# Reading a β-strand interface on a bacterial alpha-2-macroglobulin

This site asks a binder to do two different jobs at once. Much of it is β-strand, rich in threonine and isoleucine, where a partner can pair backbone to backbone and rest small nonpolar side chains on the surface. Around those strands lie arginines, a glutamate, a histidine and polar loops, which call for charge and hydrogen bonding in the right places. A side chain that suits one patch may be a poor fit a few ångströms away.

The target is alpha-2-macroglobulin from Bacillaceae, possibly a single domain of it. The family is best known for large proteins that trap proteases. All structures and outcomes below are computed; none has been measured in the laboratory.

Target sequence: MEKIDNNTPNGAYLINTRSGSEYLIDISEGMKNLVRKNSKFKLRKDNEPIQIKEIVTLEIGKPAIFHIEPLGLGSQTTRITSEVIDITALEGNIL

Starting binder, a 92-residue minibinder: MEEEEITRERILVQFDDDPEEYDGYVQRVKKGNILYAFIEIIDPETGKKIYYSVVRGENGDGLTIYKKYDSNLTIEDLLKKLDEEFLKELLQ

Backbone model:
């Protein structure tokens, strides 16, 4: 699939980035989470679920931008990935 | 006609391939049915501001532009540049 936006069905999605990081995105009713894996550089709460406040952009060929729960200063944390190279809906997604 | 609505929030910015954590702000501007978001951080090597911008439509059908801009530009200048780029992307 080419992007994740407000029309994307509930379920689990695997995101691969050019730097090699993987993001497991879980979209459910009223809640979105990410789990960051296989990263070259450690960030806070790697391998743990992080609440997503907003998926600003998530599209093949562009960096992904997530607004997530505050992990430090301010009212939120913003993560900007390297270029997204693949988006895969995982088998067993809950619709 | 709706005018610009501007909000500014302090945020932590993290990049996927960079262990450094950046203090920054997100500035959101709504212009009509287009939501613009400007991420502002300080480059720790130069001490200068870096602006990044995102354009997003309200209904999920919009375009997203991720772009680094010179810190000497005003928000009005950035909005004009994004309107031009948004139109170009839409026409492709």
């Amino acid at each position: 699939m080419e992007k994740i936006d407000n029309n994307t069905p509930n379920g689990a999605y695997l995101i691969n980035t050019r730097s090699g990081s993987e993001y497991l995105i879980d979209i459910s009713e009223g809640m979105k989470n990410l789990v960051r894996k296989n990263s070259k550089f450690k960030l806070r709460k790697d391998n743990e679920p992080i609440q997503i406040k907003e998926i600003v952009t998530l599209e093949i060929g562009k960096p992904a931008i997530f607004h997530i729960e505050p992990l430090g200063l301010g009212s939120q944390t913003t993560r900007i990935t390297s270029e997204v190279i693949d988006i895969t809906a995982l088998e067993g997604n809950i619709l | 006609m709706e005018e610009e609505e501007i909000t500014r929030e302090r945020i932590l910015v993290q990049f996927d391939d960079d262990p450094e954590e950046y203090d920054g702000y997100v500035q959101r501007v709504k212009k009509g049915n287009i939501l613009y978001a400007f991420i502002e951080i300080i480059d720790p090597e130069t001490g200068k501001k870096i602006y990044y911008s995102v354009v997003r439509g309200e209904n999920g059908d919009g375009l997203t532009i991720y772009k680094k801009y010179d810190s000497n530009l005003t928000i009005e200048d950035l909005l004009k540049k994004l309107d031009e780029e948004f139109l170009k992307e839409l026409l492709q």

In the starting model, the binder's first strand runs along target residues 74 to 80. Arg10, Leu12 and Gln14 make backbone-to-backbone hydrogen bonds there, and Asp16, in the loop that follows, adds another with Ile80. Asp16 also forms a salt bridge with the target's Arg36 and hydrogen bonds with Thr17, Ser19, Ser21 and Tyr23. Elsewhere, binder Glu21 pairs with target Arg44, and binder Arg56 with target Glu54. This design is the first running best.

## F15Q/D16Q/E21S/E58M

This variant is predicted to bind far worse than the running best, which stays in place. Phe15 sat against target Ile80, Asp16 held Arg36 and its polar neighbors, and Glu21 paired with Arg44; Glu58 had no steady contact. The new pose is too uncertain to read. A likely factor is lost negative charge, since Gln16 and Ser21 cannot form salt bridges with the arginines, but the four mutations cannot be separated.

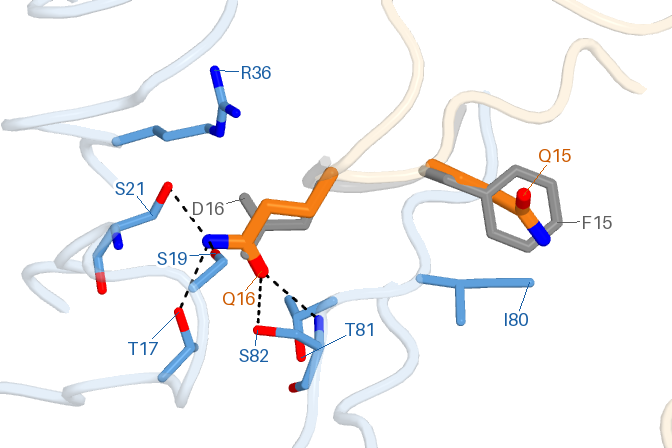
Close-up of D16Q and F15Q, with the old side chains gray, the new ones orange and target residues including Arg36, Ser19 and Ile80 blue. Here and below, any dashes link polar atoms that lie close in one sampled model; some don't hold up in repeat predictions, and the text doesn't count them.

## F15M/T64K

Computed binding is essentially unchanged, and the running best is kept. Met15 only grazes target Leu43 and Ile80, where Phe15 made fuller contact with Ile80. Lys64 gives up Thr64's contact with Thr57 and its backbone hydrogen bond to Lys62. Binder Tyr52, however, now reaches Ile80, and this added nonpolar contact may offset some of the loss.

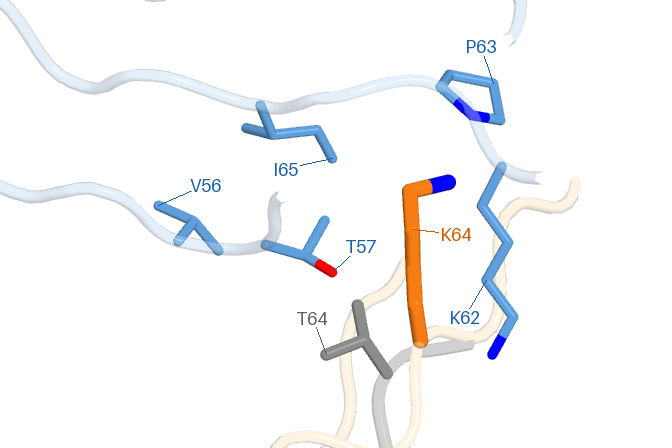
Close-up of T64K near target residues Val56, Thr57, Lys62, Pro63 and Ile65.

## L12T/V13F/D16A/E21R

The calculation strongly disfavors this variant, so the running best stands. Leu12 had contacted target Thr77 while its backbone paired with Gln76 and Thr78; Val13 lightly touched Thr78 and Ile80. Asp16 and Glu21 held their arginines. No trustworthy pose emerges to show what replaces these contacts. Ala16 has neither charge nor polar groups to offer Arg36, which probably hurts, though the other mutations may contribute.

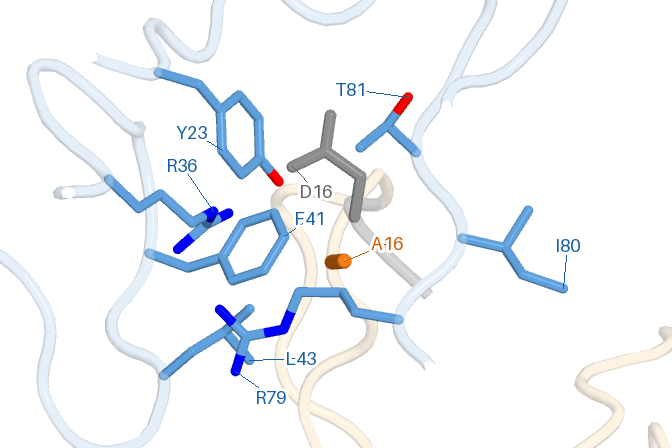
Close-up of D16A near target residues including Tyr23, Arg36, Arg79 and Ile80.

## E9Y/I39R

This pair is expected to reduce affinity, and the running best is retained. Glu9 lay at the edge of target Ser75 and Gln76, while Ile39 lightly touched Ile65, Thr78 and Ile80. The variant's own contacts cannot be read with confidence. Arg39 would bring a positive charge to a largely nonpolar patch, a plausible cost, but E9Y could also be responsible.

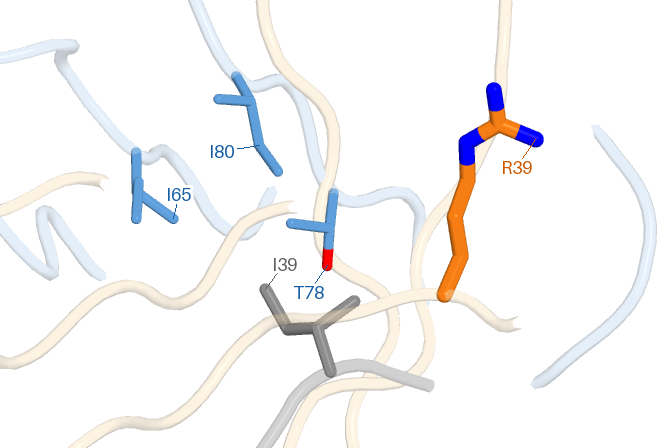
Close-up of I39R near target residues Ile65, Thr78 and Ile80, with the variant laid onto the earlier design's pose.

## L12Q/F15L/P19V/D61T

Predicted binding falls sharply, and the running best does not change. Leu12 and Phe15 contacted target Thr77 and Ile80, Pro19 lay against Phe41, and Asp61 had no steady partner. The modelled pose is unreliable. Gln12 swaps a nonpolar side chain for a polar one along the pairing strand, which may weaken the fit; the result does not say how much each mutation matters.

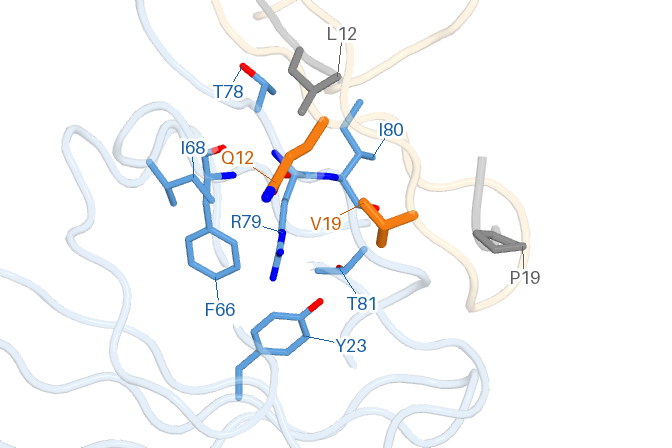
Close-up of L12Q and P19V near target residues including Tyr23, Thr78, Arg79 and Ile80, with the variant laid onto the earlier design's pose.

## D16N/V26E/V54R/R56F

This variant is computed to be highly unfavorable, leaving the running best as it was. Besides Asp16's network, the original side chains gave light contact between Val26 and target Gln76, packing of Val54 against Val56, and a salt bridge from Arg56 to Glu54. The new arrangement is not well defined. Asn16 is close to aspartate in size but lacks its charge, so a lost salt bridge with Arg36 is one reasonable suspect among four mutations.

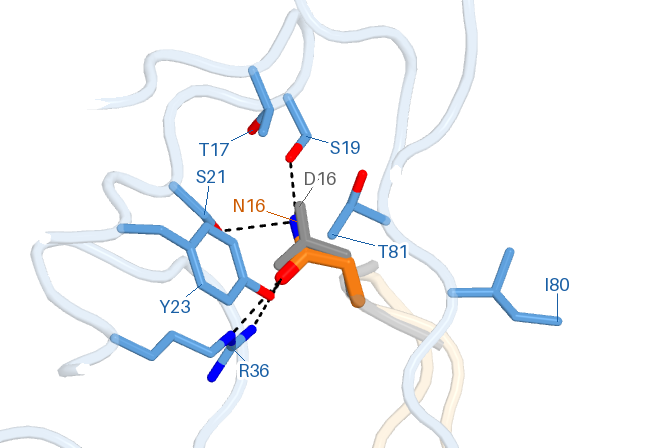
Close-up of D16N near target residues including Thr17, Ser19, Tyr23 and Arg36.

## V26N/Y52N/G57F/E58A

The calculation finds no meaningful difference, and the running best carries on. Asn26 gains a hydrogen bond to target His67, a polar partner that Val26 did not engage. Asn52 just grazes Ile80, while Phe57 and Ala58, like the residues they replace, have no steady contact. Binder Tyr66 loses its contact with Ile80, which may balance the gain at position 26.

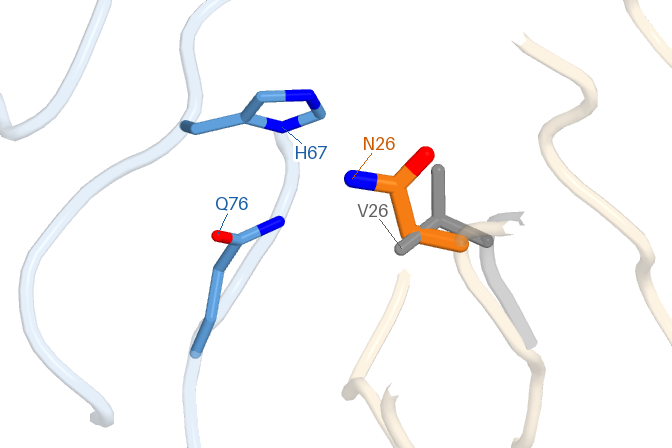
Close-up of V26N near target residues His67 and Gln76.

## E9R/I11V

Predicted affinity is about level with the running best, which is kept. Arg9 only skims target Ser75, and Val11 keeps the contact with Gln76 that Ile11 had. Around them, binder Val26 now meets His67, Ile39 meets Ile65, and Arg28 forms a salt bridge with Glu54. Against that, Thr64 loses Thr57 and Tyr66 loses Ile80. These gains and losses may roughly cancel.

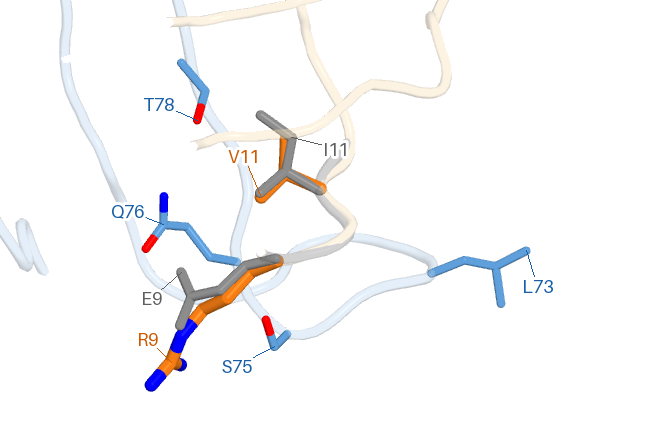
Close-up of I11V and E9R near target residues Leu73, Ser75, Gln76 and Thr78.

## E9Q/R56M

Computed binding barely moves, so the running best remains. Gln9 makes a hydrogen bond to target Ser75 and packs against Gln76, where Glu9 made only light contact. Met56, being uncharged, gives up Arg56's salt bridge with Glu54 and its side chain's hydrogen bond to the backbone of Ile55. The improvement at one position may compensate for the loss at the other.

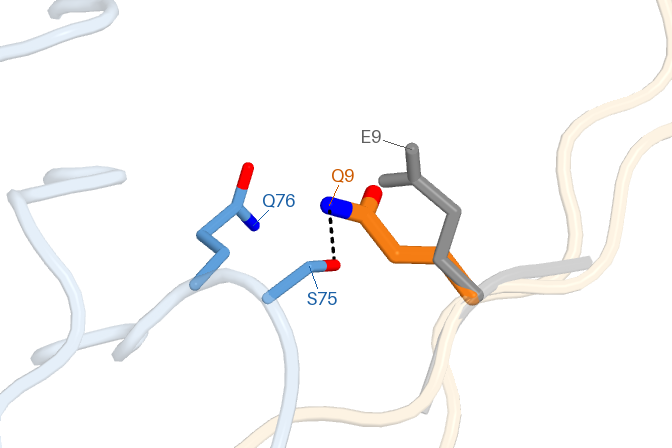
Close-up of E9Q near target residues Ser75 and Gln76.

## E21R/V26Y

This variant is predicted to bind about as well as the running best, and is not carried forward. Arg21 replaces a salt bridge to target Arg44 with a positive charge close to another. Tyr26 packs against His67, a contact Val26 lacked. That new aromatic contact may help offset the unfavorable charge, though the pair cannot show the size of either effect.

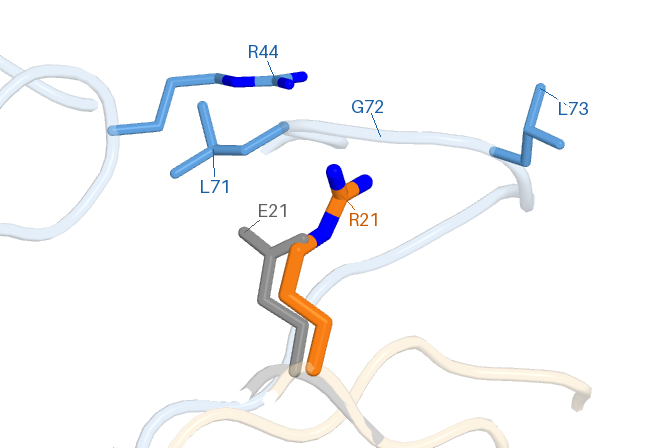
Close-up of E21R near target residues Arg44, Leu71, Gly72 and Leu73.

## R10Q/P19V/G60Q

A large drop in binding is predicted, and the running best holds its place. Arg10 had packed against target Gly74 and paired its backbone with Ser75, Pro19 had contacted Phe41, and Gly60 had lightly touched Asn6. The replacement contacts are too uncertain to interpret. Gln60 adds considerable bulk where glycine had none, a possible source of strain, but the other two mutations remain candidates.

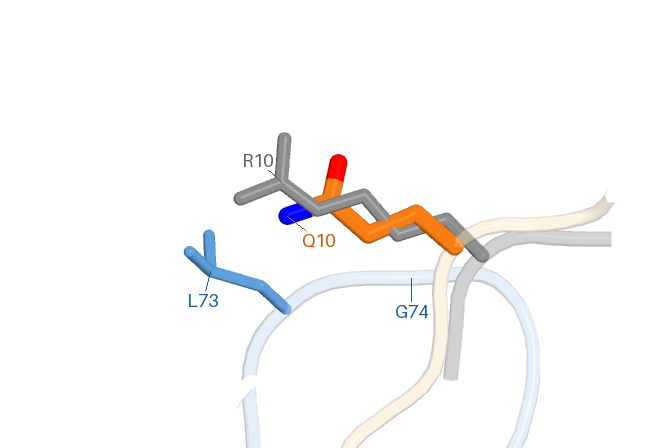
Close-up of R10Q near target residues Leu73 and Gly74.

## Q14A/R28T

This variant is disfavored by the calculation, and the running best is retained. Gln14 had contacted target Thr77 and Arg79 and hydrogen-bonded to Arg79, besides pairing its backbone with Thr78 and Ile80. Arg28 had hydrogen-bonded to His67. The new pose is uncertain. Ala14 is too small and nonpolar to replace glutamine's side-chain interactions, which probably contributes, alongside any effect of R28T.

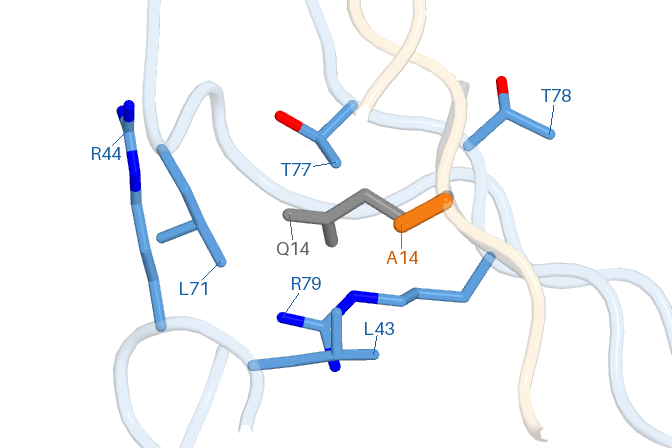
Close-up of Q14A near target residues including Leu43, Thr77, Thr78 and Arg79.

## V54E/G60A

The prediction is close to neutral, and the running best continues unchanged. Glu54 of the binder only brushes target Val56, where Val54 had packed more fully; a charged side chain is a weaker match for valine. Ala60 has no steady contact in place of Gly60's light touch on Asn6, and Thr64 loses Thr57. Why these losses leave the outcome level is not evident from the contacts.

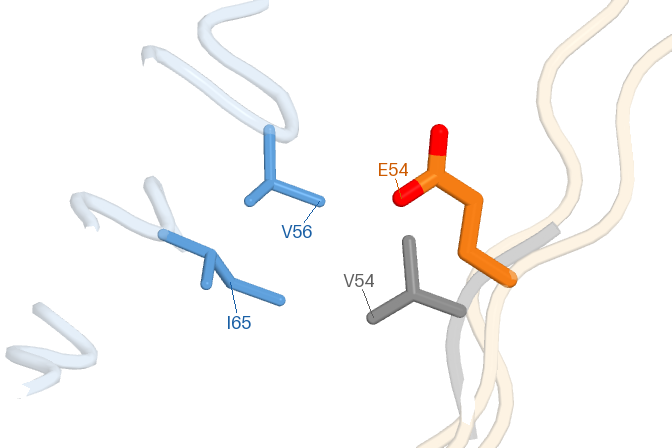
Close-up of V54E near target residues Val56 and Ile65.

## V13N/D16N/D17E

This variant is predicted to bind much worse, so the running best stays. Val13 lightly touched target Thr78 and Ile80, Asp17 did the same with Ser19 and Phe41, and Asp16 held its charged and polar network. No dependable pose is available. D17E preserves negative charge, whereas D16N removes it opposite Arg36; that loss may matter, but V13N also puts a polar group beside Ile80.

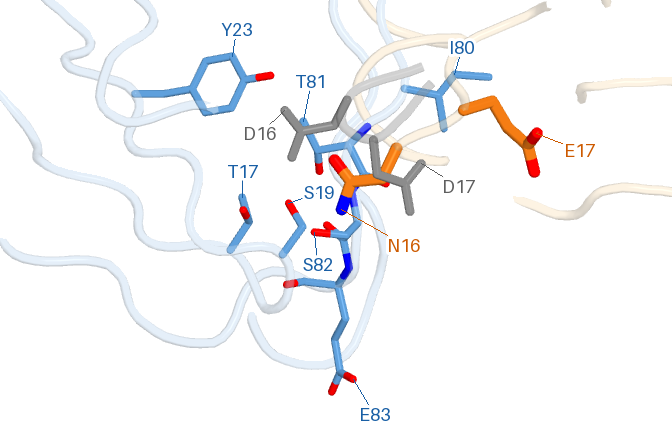
Close-up of D16N and D17E near target residues including Thr17, Ser19, Tyr23 and Ile80, with the variant laid onto the earlier design's pose.

## E9A/D16N/D17Q/D23S

Computed binding goes down steeply, and the running best is untouched. Glu9 and Asp17 had only light contacts, with target Ser75 and Gln76 and with Ser19 and Phe41 respectively; Asp23 had none that was steady. Asp16 was the principal anchor of the four. Again the pose is unclear. Together the mutations strip away four negative charges, which may weaken attraction to nearby Arg36.

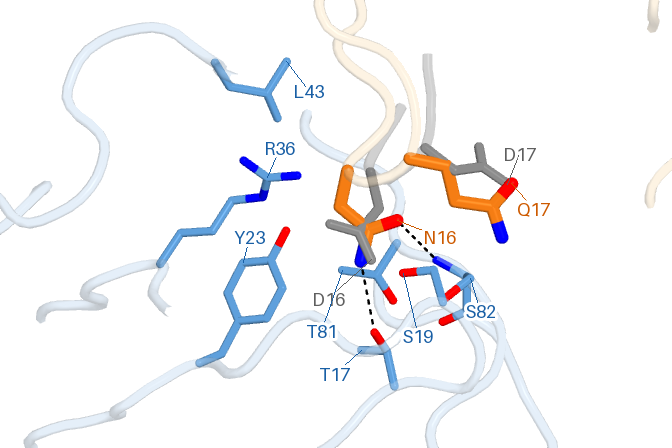
Close-up of D16N and D17Q near target residues including Thr17, Ser19, Tyr23 and Arg36.

## E4I/I11V/F15L/D61I

This variant is predicted to bind better and becomes the running best. Ile61 packs against target Asn6 and Asn7, where Asp61 had no steady contact. Val11 and Leu15 preserve contact with Gln76 and Ile80; Ile4 touches nothing steadily. Val26 gains His67, and Ile39 gains Ile65 and Thr78, while Arg10 loses its backbone pairing with Ser75, Thr64 loses Thr57 and Tyr66 loses Ile80. The added nonpolar contact may outweigh these losses, but no single mutation can claim the gain.

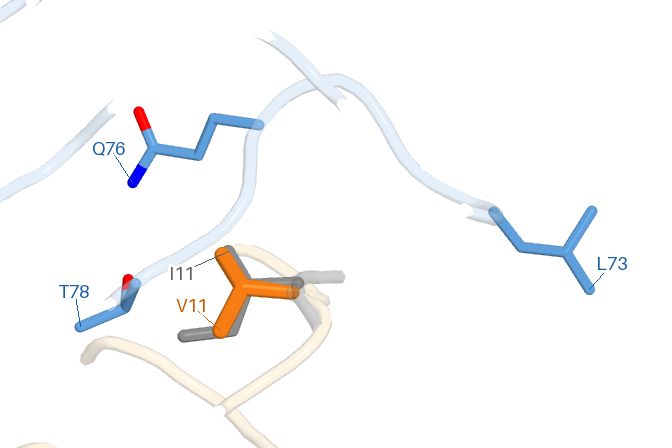
Close-up of I11V near target residues Leu73, Gln76 and Thr78.

## A37V/S71E

The calculation favors this variant, which replaces the previous running best. Val37 packs against target Val56, which Ala37 did not steadily contact. Glu71, like Ser71, makes no steady contact. Leu12 loses one backbone hydrogen bond, with Gln76. The larger nonpolar side chain at position 37 offers a sensible explanation, although S71E could act in ways the contacts do not reveal.

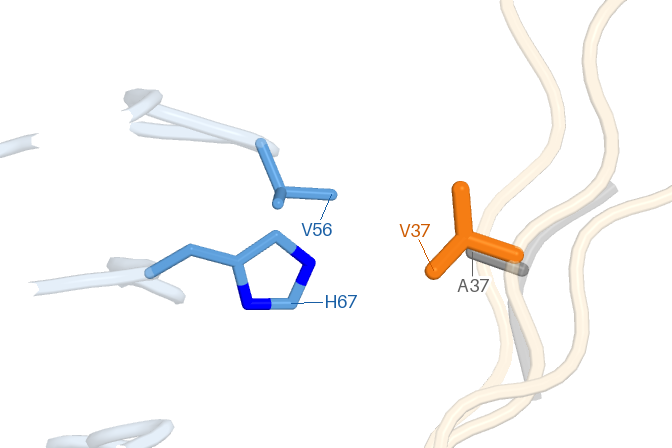
Close-up of A37V near target residues Val56 and His67.

## Y25I/N59D/E85L

This variant is computed to be favorable and is carried forward as the running best. The interface offers little explanation. Ile25 and Leu85 have no steady target contact, just like Tyr25 and Glu85, and Asp59 keeps the hydrogen bond that Asn59's backbone made to target Asn6. Any benefit may arise within the binder itself, but that remains unresolved.

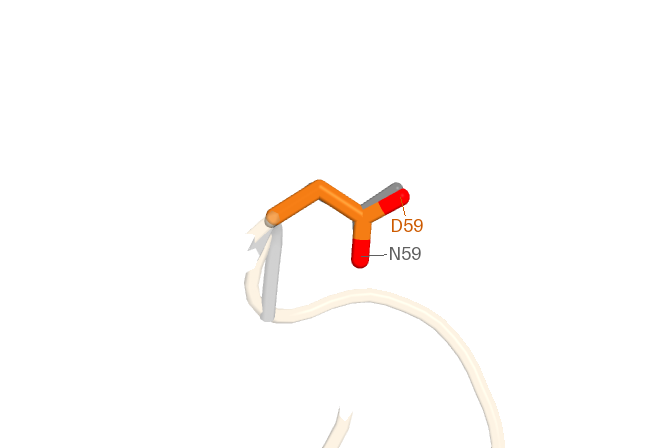
Close-up of N59D, where no target residue is close enough to be drawn.

## L15F/Y52N/S53A/I61D

Affinity is expected to fall sharply, and the running best is kept. Phe15 still packs against target Ile80, but Asn52 touches it less than Tyr52 did; position 53 has no steady contact before or after. Asp61 gives up Ile61's packing against Asn6 and Asn7 and places a negative charge near Asp5. That repulsion is a likely contributor. Glu9 also loses Gln76, and Arg56 loses hydrogen bonds to the backbones of Ile55 and Val56, despite new bonds from Leu12 to Gln76 and Arg28 to His67.

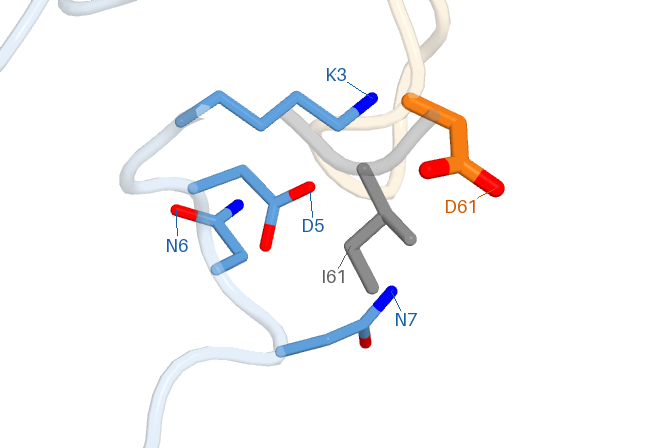
Close-up of I61D near target residues Lys3, Asp5, Asn6 and Asn7.

## The overall best design

The best design is the Y25I/N59D/E85L variant, including the mutations it inherited. It is predicted to bind far better than the starting design, with a confidently modelled interface.

Final binder sequence: MEEIEITRERVLVQLDDDPEEYDGIVQRVKKGNILYVFIEIIDPETGKKIYYSVVRGEDGIGLTIYKKYDENLTIEDLLKKLDELFLKELLQ

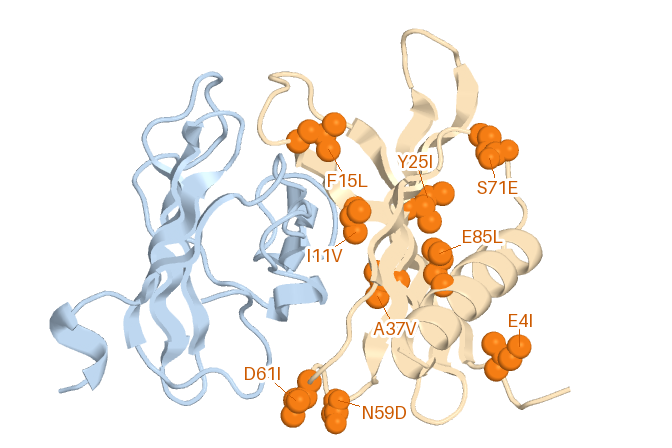
The whole final complex, with the target pale blue, the binder pale orange and the side chains that differ from the start shown as orange spheres.

## What this target wants from a binder

The predictions favor a first strand that pairs with target residues 76 to 80 while presenting a compact nonpolar side chain at position 11, leucine at 12 and glutamine at 14. Position 15 accepts leucine in the best design; phenylalanine and methionine also keep some contact with Ile80.

The clearest warning concerns Asp16. Its negative charge and hydrogen bonding suit Arg36 and the surrounding polar residues, and every variant replacing it with asparagine, glutamine or alanine is predicted to be far worse. Each carried other mutations, so the size of its own effect remains unknown. Glu21 complements Arg44, yet E21R appears in a neutral variant, so that salt bridge looks less decisive.

Across the neighboring strands, the predictions favor valine at 37 against Val56 and isoleucine at 39 against Ile65, Thr78 and Ile80; arginine at 39 is best avoided. Position 26 is more forgiving, with valine, asparagine and tyrosine all able to engage His67. Arg56 matches Glu54, but its loss in R56M is tolerated alongside E9Q.

Near Asn6 and Asn7, isoleucine at 61 is favored over acid, which sits close to Asp5. Pro19 is worth keeping, since both variants with P19V fare badly, though in mixed company. The general advice is to match charge around Arg36, keep the central strand contacts nonpolar, and test mutations singly wherever these combinations leave the cause open.